# Nanobody variants against a DUF465 domain-containing protein

The target was a DUF465 domain-containing protein from Rhodanobacteraceae.

Target sequence: MFEEHEKDVESLMQSNSEFRALYYKHRELDSKVHDAEIGVLPIDDVTLHNLKKEKLWAKEKLLQMWAAQGSPPPAA

Starting nanobody, numbered sequentially: QVQLVESGGGLVQPGGSLRLSCAASGSDFKYSIYGWYRQAPGKQRELVAHILNEANIKYADSVKGRFTISRDNAKNTVYLQMNSLKPEDTAVYYCNEVDLAAILFGGPGSGGYGSWGQGTQVTVSS

Computed backbone of the complex, before any changes:
């Protein structure tokens, strides 16, 4: 039963404009990488490589932002 | 591929204690939600507890105050400390892993509930 996790994502989407913007950027990158890999979007290998790197960075940042959501504040 | 190996099950008297372990391999342990589920004969599998980090833990109402979930990131292992065991706790206990990325990017109805172990039997009987 994972419904609360989906609600946590929805709450973060509403309350954190940076998270929301990066989430949609990741979706855009994912779509472009997919289209390039199946031959629908004609781009060169360097451009595709850079898109994949940007997608990975966005993914990692989103995961970091979510994992930090419930953390207690630092003692200091 | 994520692989999960449960251990620590067995036969115990009512009021006794057991500690279940789940060794995980092949996962990004940092961004995974681990859970313990159980299934008694003739019943559906039900959540017992899950954990992302120390600030993000949930228990089923039936086990609150008796069971404690924890994780050791250095050993890639998740534990379920079960105290004050009752005959109603008799079940096969399964470890489960869900990647946060699957939740974020899979969307509603993606069908993925992550990886499951083979289970470990817990029997509470005199």
């Amino acid at each position: 039963m994972f419904e609360e996790h989906e609600k946590d994502v929805e709450s973060l989407m509403q309350s954190n404009s940076e998270f929301r913007a990066l989430y949609y950027k990741h979706r855009e990158l994912d779509s472009k990488v997919h289209d390039a890999e199946i031959g629908v979007l004609p781009i060169d290998d360097v451009t595709l490589h850079n898109l994949k790197k940007e997608k990975l960075w966005a993914k990692e940042k989103l995961l970091q932002m979510w994992a930090a959501q419930g953390s207690p504040p630092p003692a200091a | 591929q994520v692989q999960l190996v449960e251990s620590g099950g067995g036969l115990v008297q009512p009021g006794g204690s057991l500690r279940l372990s789940c060794a995980a391999s092949g996962s990004d342990f940092k961004y995974s939600i681990y859970g313990w589920y159980r299934q008694a004969p003739g019943k559906q599998r039900e959540l017992v507890a899950h954990i992302l980090n120390e600030a993000n833990i949930k228990y089923a109402d039936s086990v609150k105050g008796r069971f404690t979930i924890s994780r050791d990131n250095a050993k890639n292992t998740v534990y379920l400390q079960m105290n004050s065991l009752k005959p109603e706790d008799t079940a096969v206990y399964y470890c489960n892993e869900v990647d946060l990325a699957a939740i974020l990017f899979g969307g509603p109805g993606s069908g993925g509930y992550g990886s499951w172990g083979q289970g470990t039997q817990v029997t509470v009987s005199s």

All structures and binding changes were predicted computationally, not measured in the laboratory.

## 1. p.Tyr31His and p.Ile103Val

The replacements p.Tyr31His and p.Ile103Val were a setback for predicted binding relative to the starting design, which remained the baseline. Binder Tyr31 had rested against target Leu63, Gln64 and Ala67, and binder Ile103 against target His5 and Trp66. Smaller side chains may have covered these helical surfaces less well, but the variant could not be placed reliably.

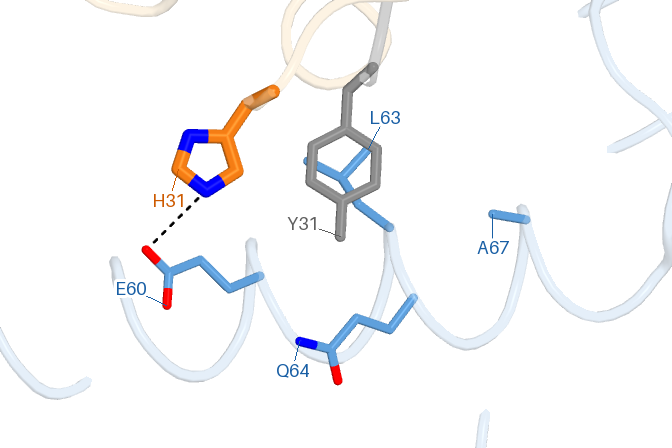
Replacement p.Tyr31His, with the old side chain gray, the new one orange, and target Glu60, Leu63, Gln64 and Ala67 blue. Only one of the repeated predictions is pictured each time, with dashes for its possible hydrogen bonds; some don't hold up in repeat predictions, and the text doesn't count them.

## 2. p.Tyr31Gly and p.Ile103Asn

Evaluation of p.Tyr31Gly with p.Ile103Asn predicted poorer binding, and neither was kept. No dependable complex emerged. Glycine removed the ring beside target Leu63, while asparagine made the neighbor of target Trp66 polar, so either could have cost hydrophobic contact.

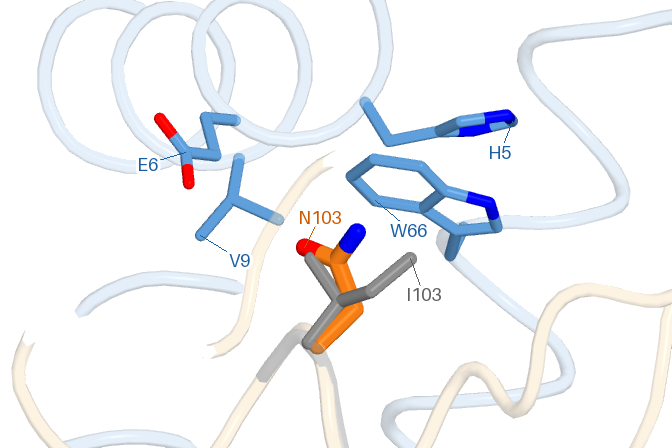
Replacement p.Ile103Asn with target His5, Glu6, Val9 and Trp66.

## 3. p.Leu100Ile and p.Ala101Val

Introduced together, p.Leu100Ile and p.Ala101Val lowered predicted affinity and were dropped. In the binder's CDR3 loop, Leu100 had leaned on target Trp66, while Ala101 had grazed target Lys59 and Leu63. Branching next to the backbone may have distorted the loop, although the variant's position was too uncertain to tell.

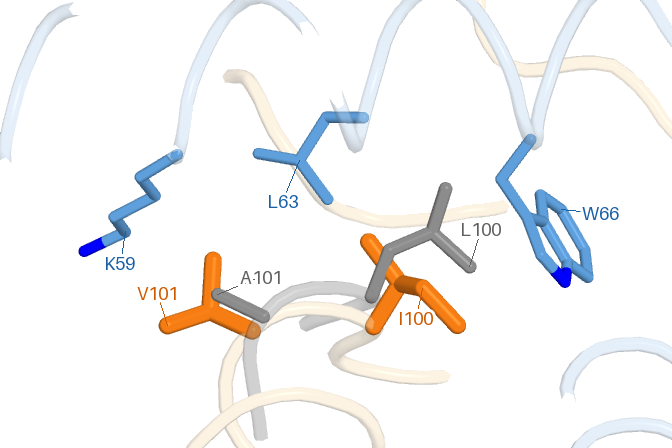
Replacements p.Leu100Ile and p.Ala101Val with target Lys59, Leu63 and Trp66.

## 4. p.Phe105Asn

In the model, p.Phe105Asn weakened the binder's hold, so the baseline stood. Binder Phe105 had nestled among target Tyr23, His26, Lys59 and Leu62. The new contacts were unresolved, but a small amide probably could not replace an aromatic ring spanning these helical segments.

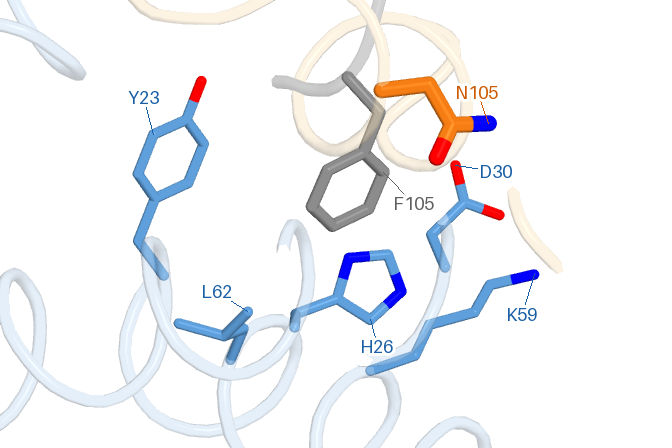
Replacement p.Phe105Asn with target Tyr23, His26, Asp30, Lys59 and Leu62.

## 5. p.Leu100Met

Once p.Leu100Met was in the sequence, predicted affinity was much higher, and this variant became the baseline. Leucine had packed against target Trp66; methionine also reached Ala67, plausibly because its longer, unbranched chain followed the helix surface better.

Elsewhere, binder Ile33, Ile103 and Leu104 gained contact with target Trp66, Glu6 and Leu63, respectively, while binder Phe105 lost its packing against target Tyr23.

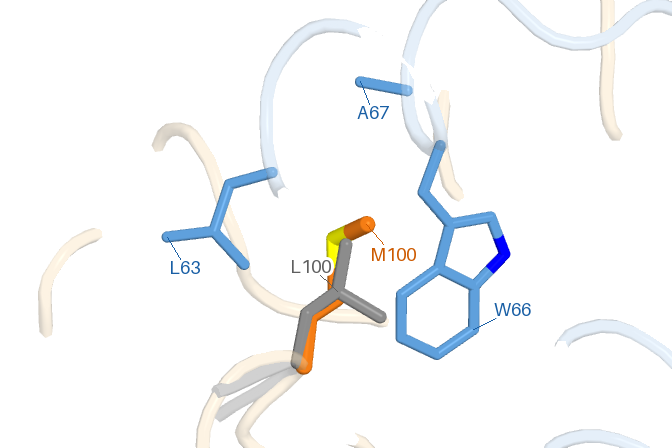
Replacement p.Leu100Met with target Leu63, Trp66 and Ala67.

## 6. p.Val98Pro and p.Leu104Met

The pair p.Val98Pro and p.Leu104Met was a major setback for predicted binding and was discarded. Binder Val98 had contacted target Phe2, and binder Leu104 had sat among target Val9, Leu62, Leu63 and Trp66. With no trustworthy arrangement for the variant, backbone strain from proline and a poorer fit of methionine both remained possible.

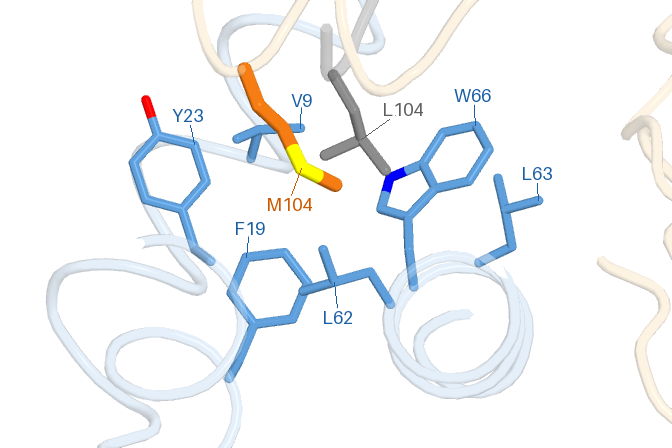
Replacement p.Leu104Met with target Val9, Phe19, Tyr23, Leu62, Leu63 and Trp66.

## 7. p.Met100Leu and p.Gly114Asp

Assessment of p.Met100Leu with p.Gly114Asp predicted far poorer binding, leaving the baseline unchanged. The variant had no reliable placement. Reversing the earlier gain at target Trp66 and Ala67 was a likely cause, although adding charge where binder Gly114 had skimmed target Phe2 may have contributed.

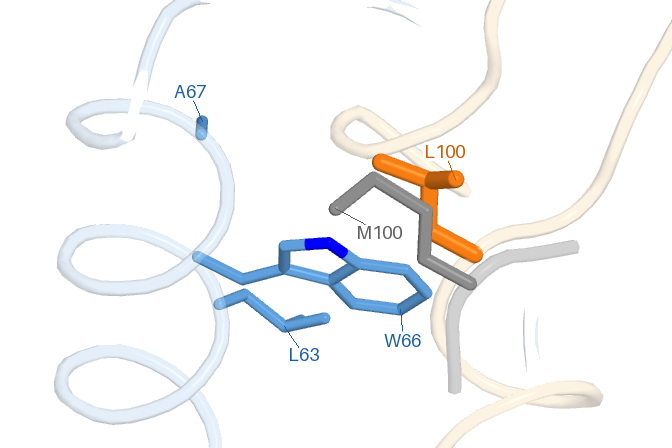
Replacement p.Met100Leu with target Leu63, Trp66 and Ala67.

## 8. p.Ile33Gln and p.Lys58Met

Introduced into the binder, p.Ile33Gln and p.Lys58Met severely compromised predicted affinity and were not retained. Binder Ile33 had lain against target His5 and Trp66, and binder Lys58 had formed a salt bridge with target Glu4. The new geometry was uncertain, but methionine could not supply that charge, and glutamine may have suited the aromatic patch poorly.

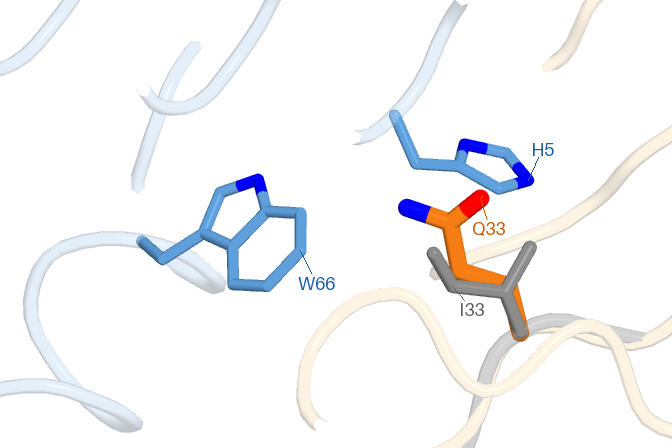
Replacement p.Ile33Gln, overlaid on the baseline's pose, with target His5 and Trp66.

## 9. p.Phe29Ser and p.Asn56Gly

As modelled, p.Phe29Ser and p.Asn56Gly left binding about the same, and the baseline was kept. Binder position 29 made no consistent contact before or after. Binder Asn56 had brushed target Ala67, Gln69 and Ser71, whereas glycine brushed Gly70.

Binder Asn53 lost its hydrogen bond to the target Ala67 backbone, perhaps offset by new packing of binder Phe105 against target Leu63.

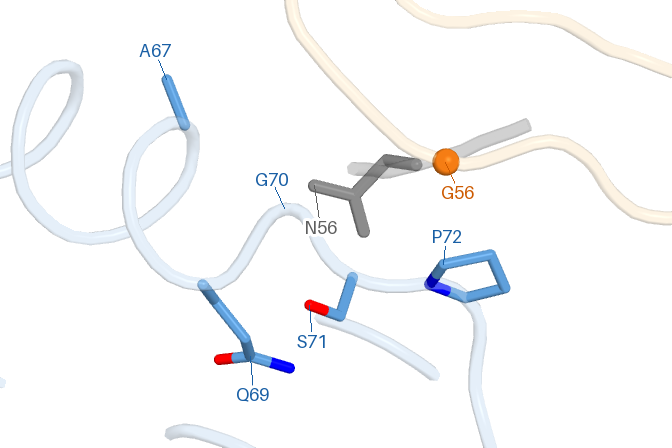
Replacement p.Asn56Gly with target Ala67, Gln69, Gly70, Ser71 and Pro72.

## 10. p.Asp99Ser and p.Gly112Lys

With p.Asp99Ser and p.Gly112Lys in place, predicted affinity rose, and both entered the baseline. Neither new residue contacted the target steadily; previously, binder Gly112 had only grazed target Phe2. Local contacts therefore did not explain the gain.

The effect may have been indirect. Binder Leu52 and Val98 gained packing against target Trp66 and His5, respectively, and binder Asn53 hydrogen-bonded to the target Gln69 backbone, although binder Leu104 lost contact with target Leu63.

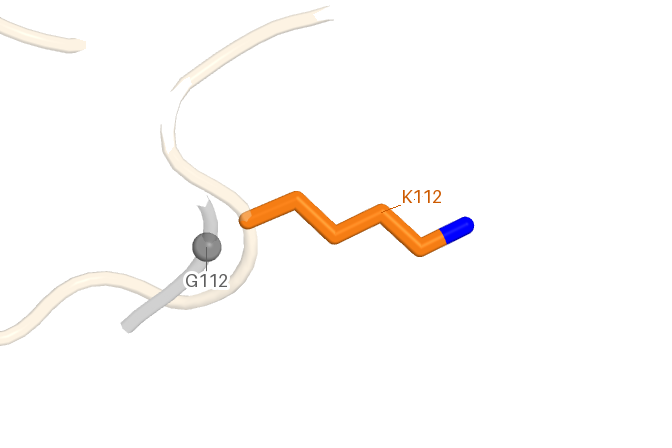
Replacement p.Gly112Lys, with no target residue near enough to be drawn.

## 11. p.Ile33Met and p.Leu52Lys

The combination of p.Ile33Met and p.Leu52Lys was a gain for predicted binding and became the baseline. Binder Met33 preserved packing against target His5 and Trp66. Binder Lys52 kept leucine's contacts with target Trp66 and Ala67, adding a salt bridge to Asp8 and hydrogen bonds to Gln69 and the backbones of Trp66 and Gln69.

Nearby, binder Ala55 and Asn56 engaged target Ser71 and Gly70, though losses included the hydrogen bond from binder His50 to target Glu4. Lysine's nonpolar stem and charged tip plausibly suited this mixed surface, but neither replacement was tested alone.

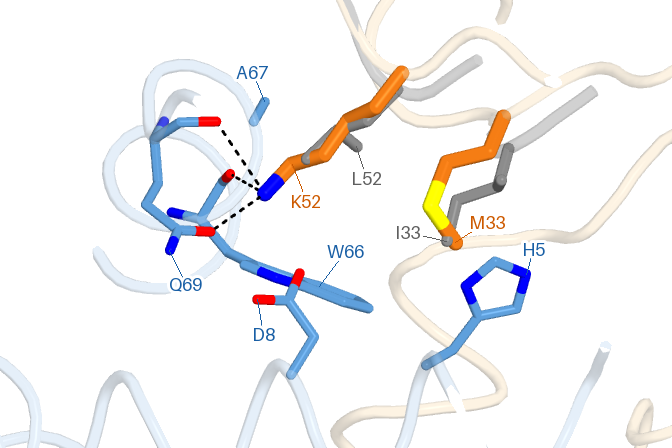
Replacements p.Leu52Lys and p.Ile33Met with target His5, Asp8, Trp66, Ala67 and Gln69.

## 12. p.Leu104Glu

Evaluation of p.Leu104Glu predicted much weaker binding, and leucine was retained. Binder Leu104 had occupied the hydrophobic patch of target Val9, Leu62, Leu63 and Trp66. No credible complex was obtained with glutamate, consistent with the cost of burying a charge among nonpolar residues.

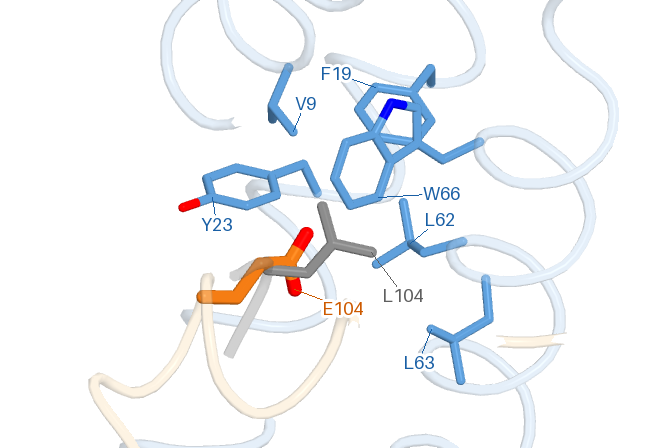
Replacement p.Leu104Glu, overlaid on the baseline's pose, with target Val9, Phe19, Tyr23, Leu62, Leu63 and Trp66.

## 13. p.His50Ser and p.Gly114Tyr

Introduced jointly, p.His50Ser and p.Gly114Tyr reduced predicted affinity and were dropped. Binder His50 had packed against target His5, which the shorter serine no longer did, while binder position 114 lacked stable contact in either form. Contacts with target Leu63, Gly70 and Ser71 were also lost. Histidine may have helped seat the binder, though an indirect effect of tyrosine was not excluded.

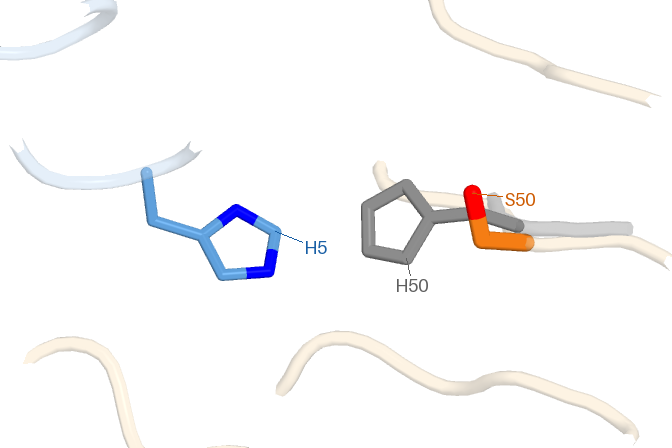
Replacement p.His50Ser with target His5.

## 14. p.Ala55Gly

In the model, p.Ala55Gly made binding neither appreciably tighter nor looser, and it was not adopted. Binder Ala55 had hydrogen-bonded through its backbone to target Ser71; glycine only skimmed target Gly70 and Pro72. New contacts from binder Asn53 to target Ser71 and from binder Glu54 to target Pro72 may have compensated.

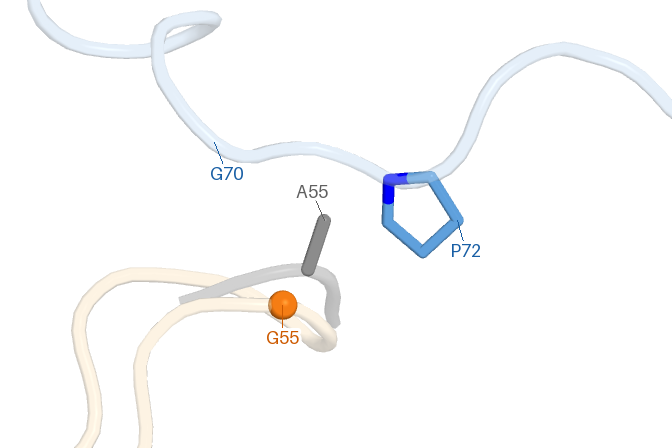
Replacement p.Ala55Gly with target Gly70 and Pro72.

## 15. p.Met33Gln and p.His50Thr

Once p.Met33Gln and p.His50Thr were present, predicted affinity fell sharply, so the baseline stood. Binder Gln33 traded packing against target His5 and Trp66 for a hydrogen bond to His5, and binder Thr50 lost histidine's contact with that residue. Binder Lys52 also lost its hydrogen bonds to the target backbone and its packing against Ala67. The new polar bond apparently could not make up for these losses.

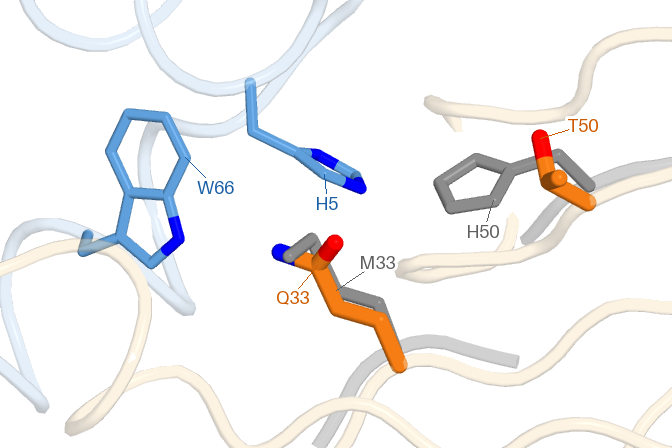
Replacements p.Met33Gln and p.His50Thr with target His5 and Trp66.

## 16. p.Ala55Ser and p.Lys112Gly

The pair p.Ala55Ser and p.Lys112Gly was roughly neutral for predicted binding and was not carried forward. Binder Ser55 kept the bond between its backbone and that of target Ser71, and binder position 112 grazed target Phe2 either way. Binder Lys52 lost a hydrogen bond to target Gln69. The result suggested that binder Lys112 was dispensable, unless serine masked its loss.

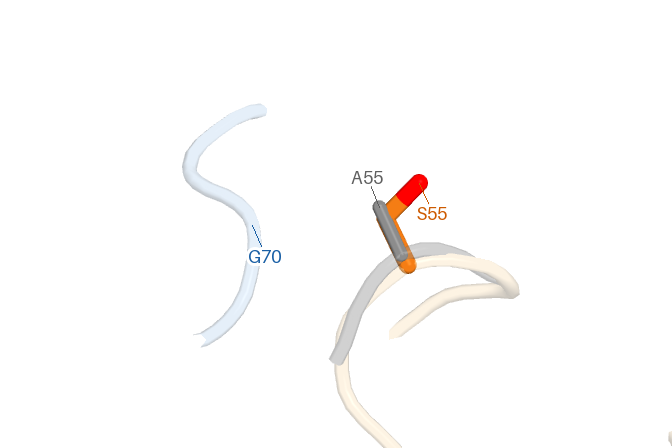
Replacement p.Ala55Ser with target Gly70.

## Final design and target preferences

Variant 11 was the best overall, with a confidently modelled interface and far better predicted binding than the start. It carried p.Ile33Met, p.Leu52Lys, p.Asp99Ser, p.Leu100Met and p.Gly112Lys.

Final sequence: QVQLVESGGGLVQPGGSLRLSCAASGSDFKYSMYGWYRQAPGKQRELVAHIKNEANIKYADSVKGRFTISRDNAKNTVYLQMNSLKPEDTAVYYCNEVSMAAILFGGPGSGKYGSWGQGTQVTVSS

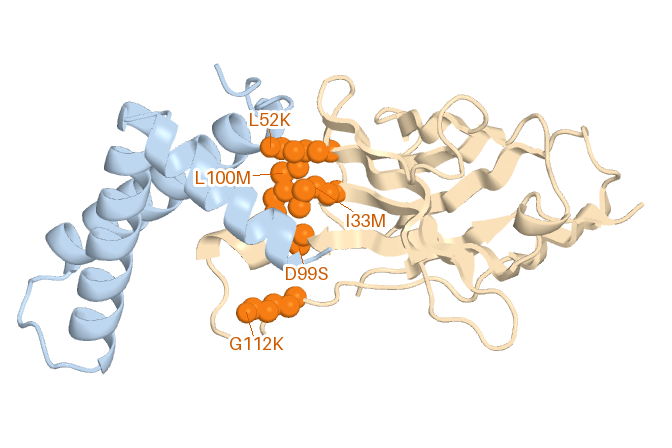
The final complex, with the target pale blue, the binder pale orange and side chains differing from the start as orange spheres.

The predictions favored hydrophobic binder side chains on the helical surface around target Trp66. Single replacements supported flexible Met100 against target Trp66 and Ala67, nonpolar Leu104 beside target Val9 and Leu62, and aromatic Phe105 near target His26 and Lys59. Evidence for the binder's aromatic Tyr31 and His50 and nonpolar Met33 and Ile103 came only from paired replacements.

Around this core, the favored design matched binder Lys52 and Lys58 to target Asp8 and Glu4, and hydrogen-bonded binder Asn53 to the target backbone. Binder positions 29, 55, 56 and 112 appeared tolerant. The predictions argued against a negative charge at 104, a small polar residue at 105 and leucine or isoleucine at 100. Less directly, they disfavored glutamine at 33, loss of charge at 58 and smaller side chains at 31, 50 or 103.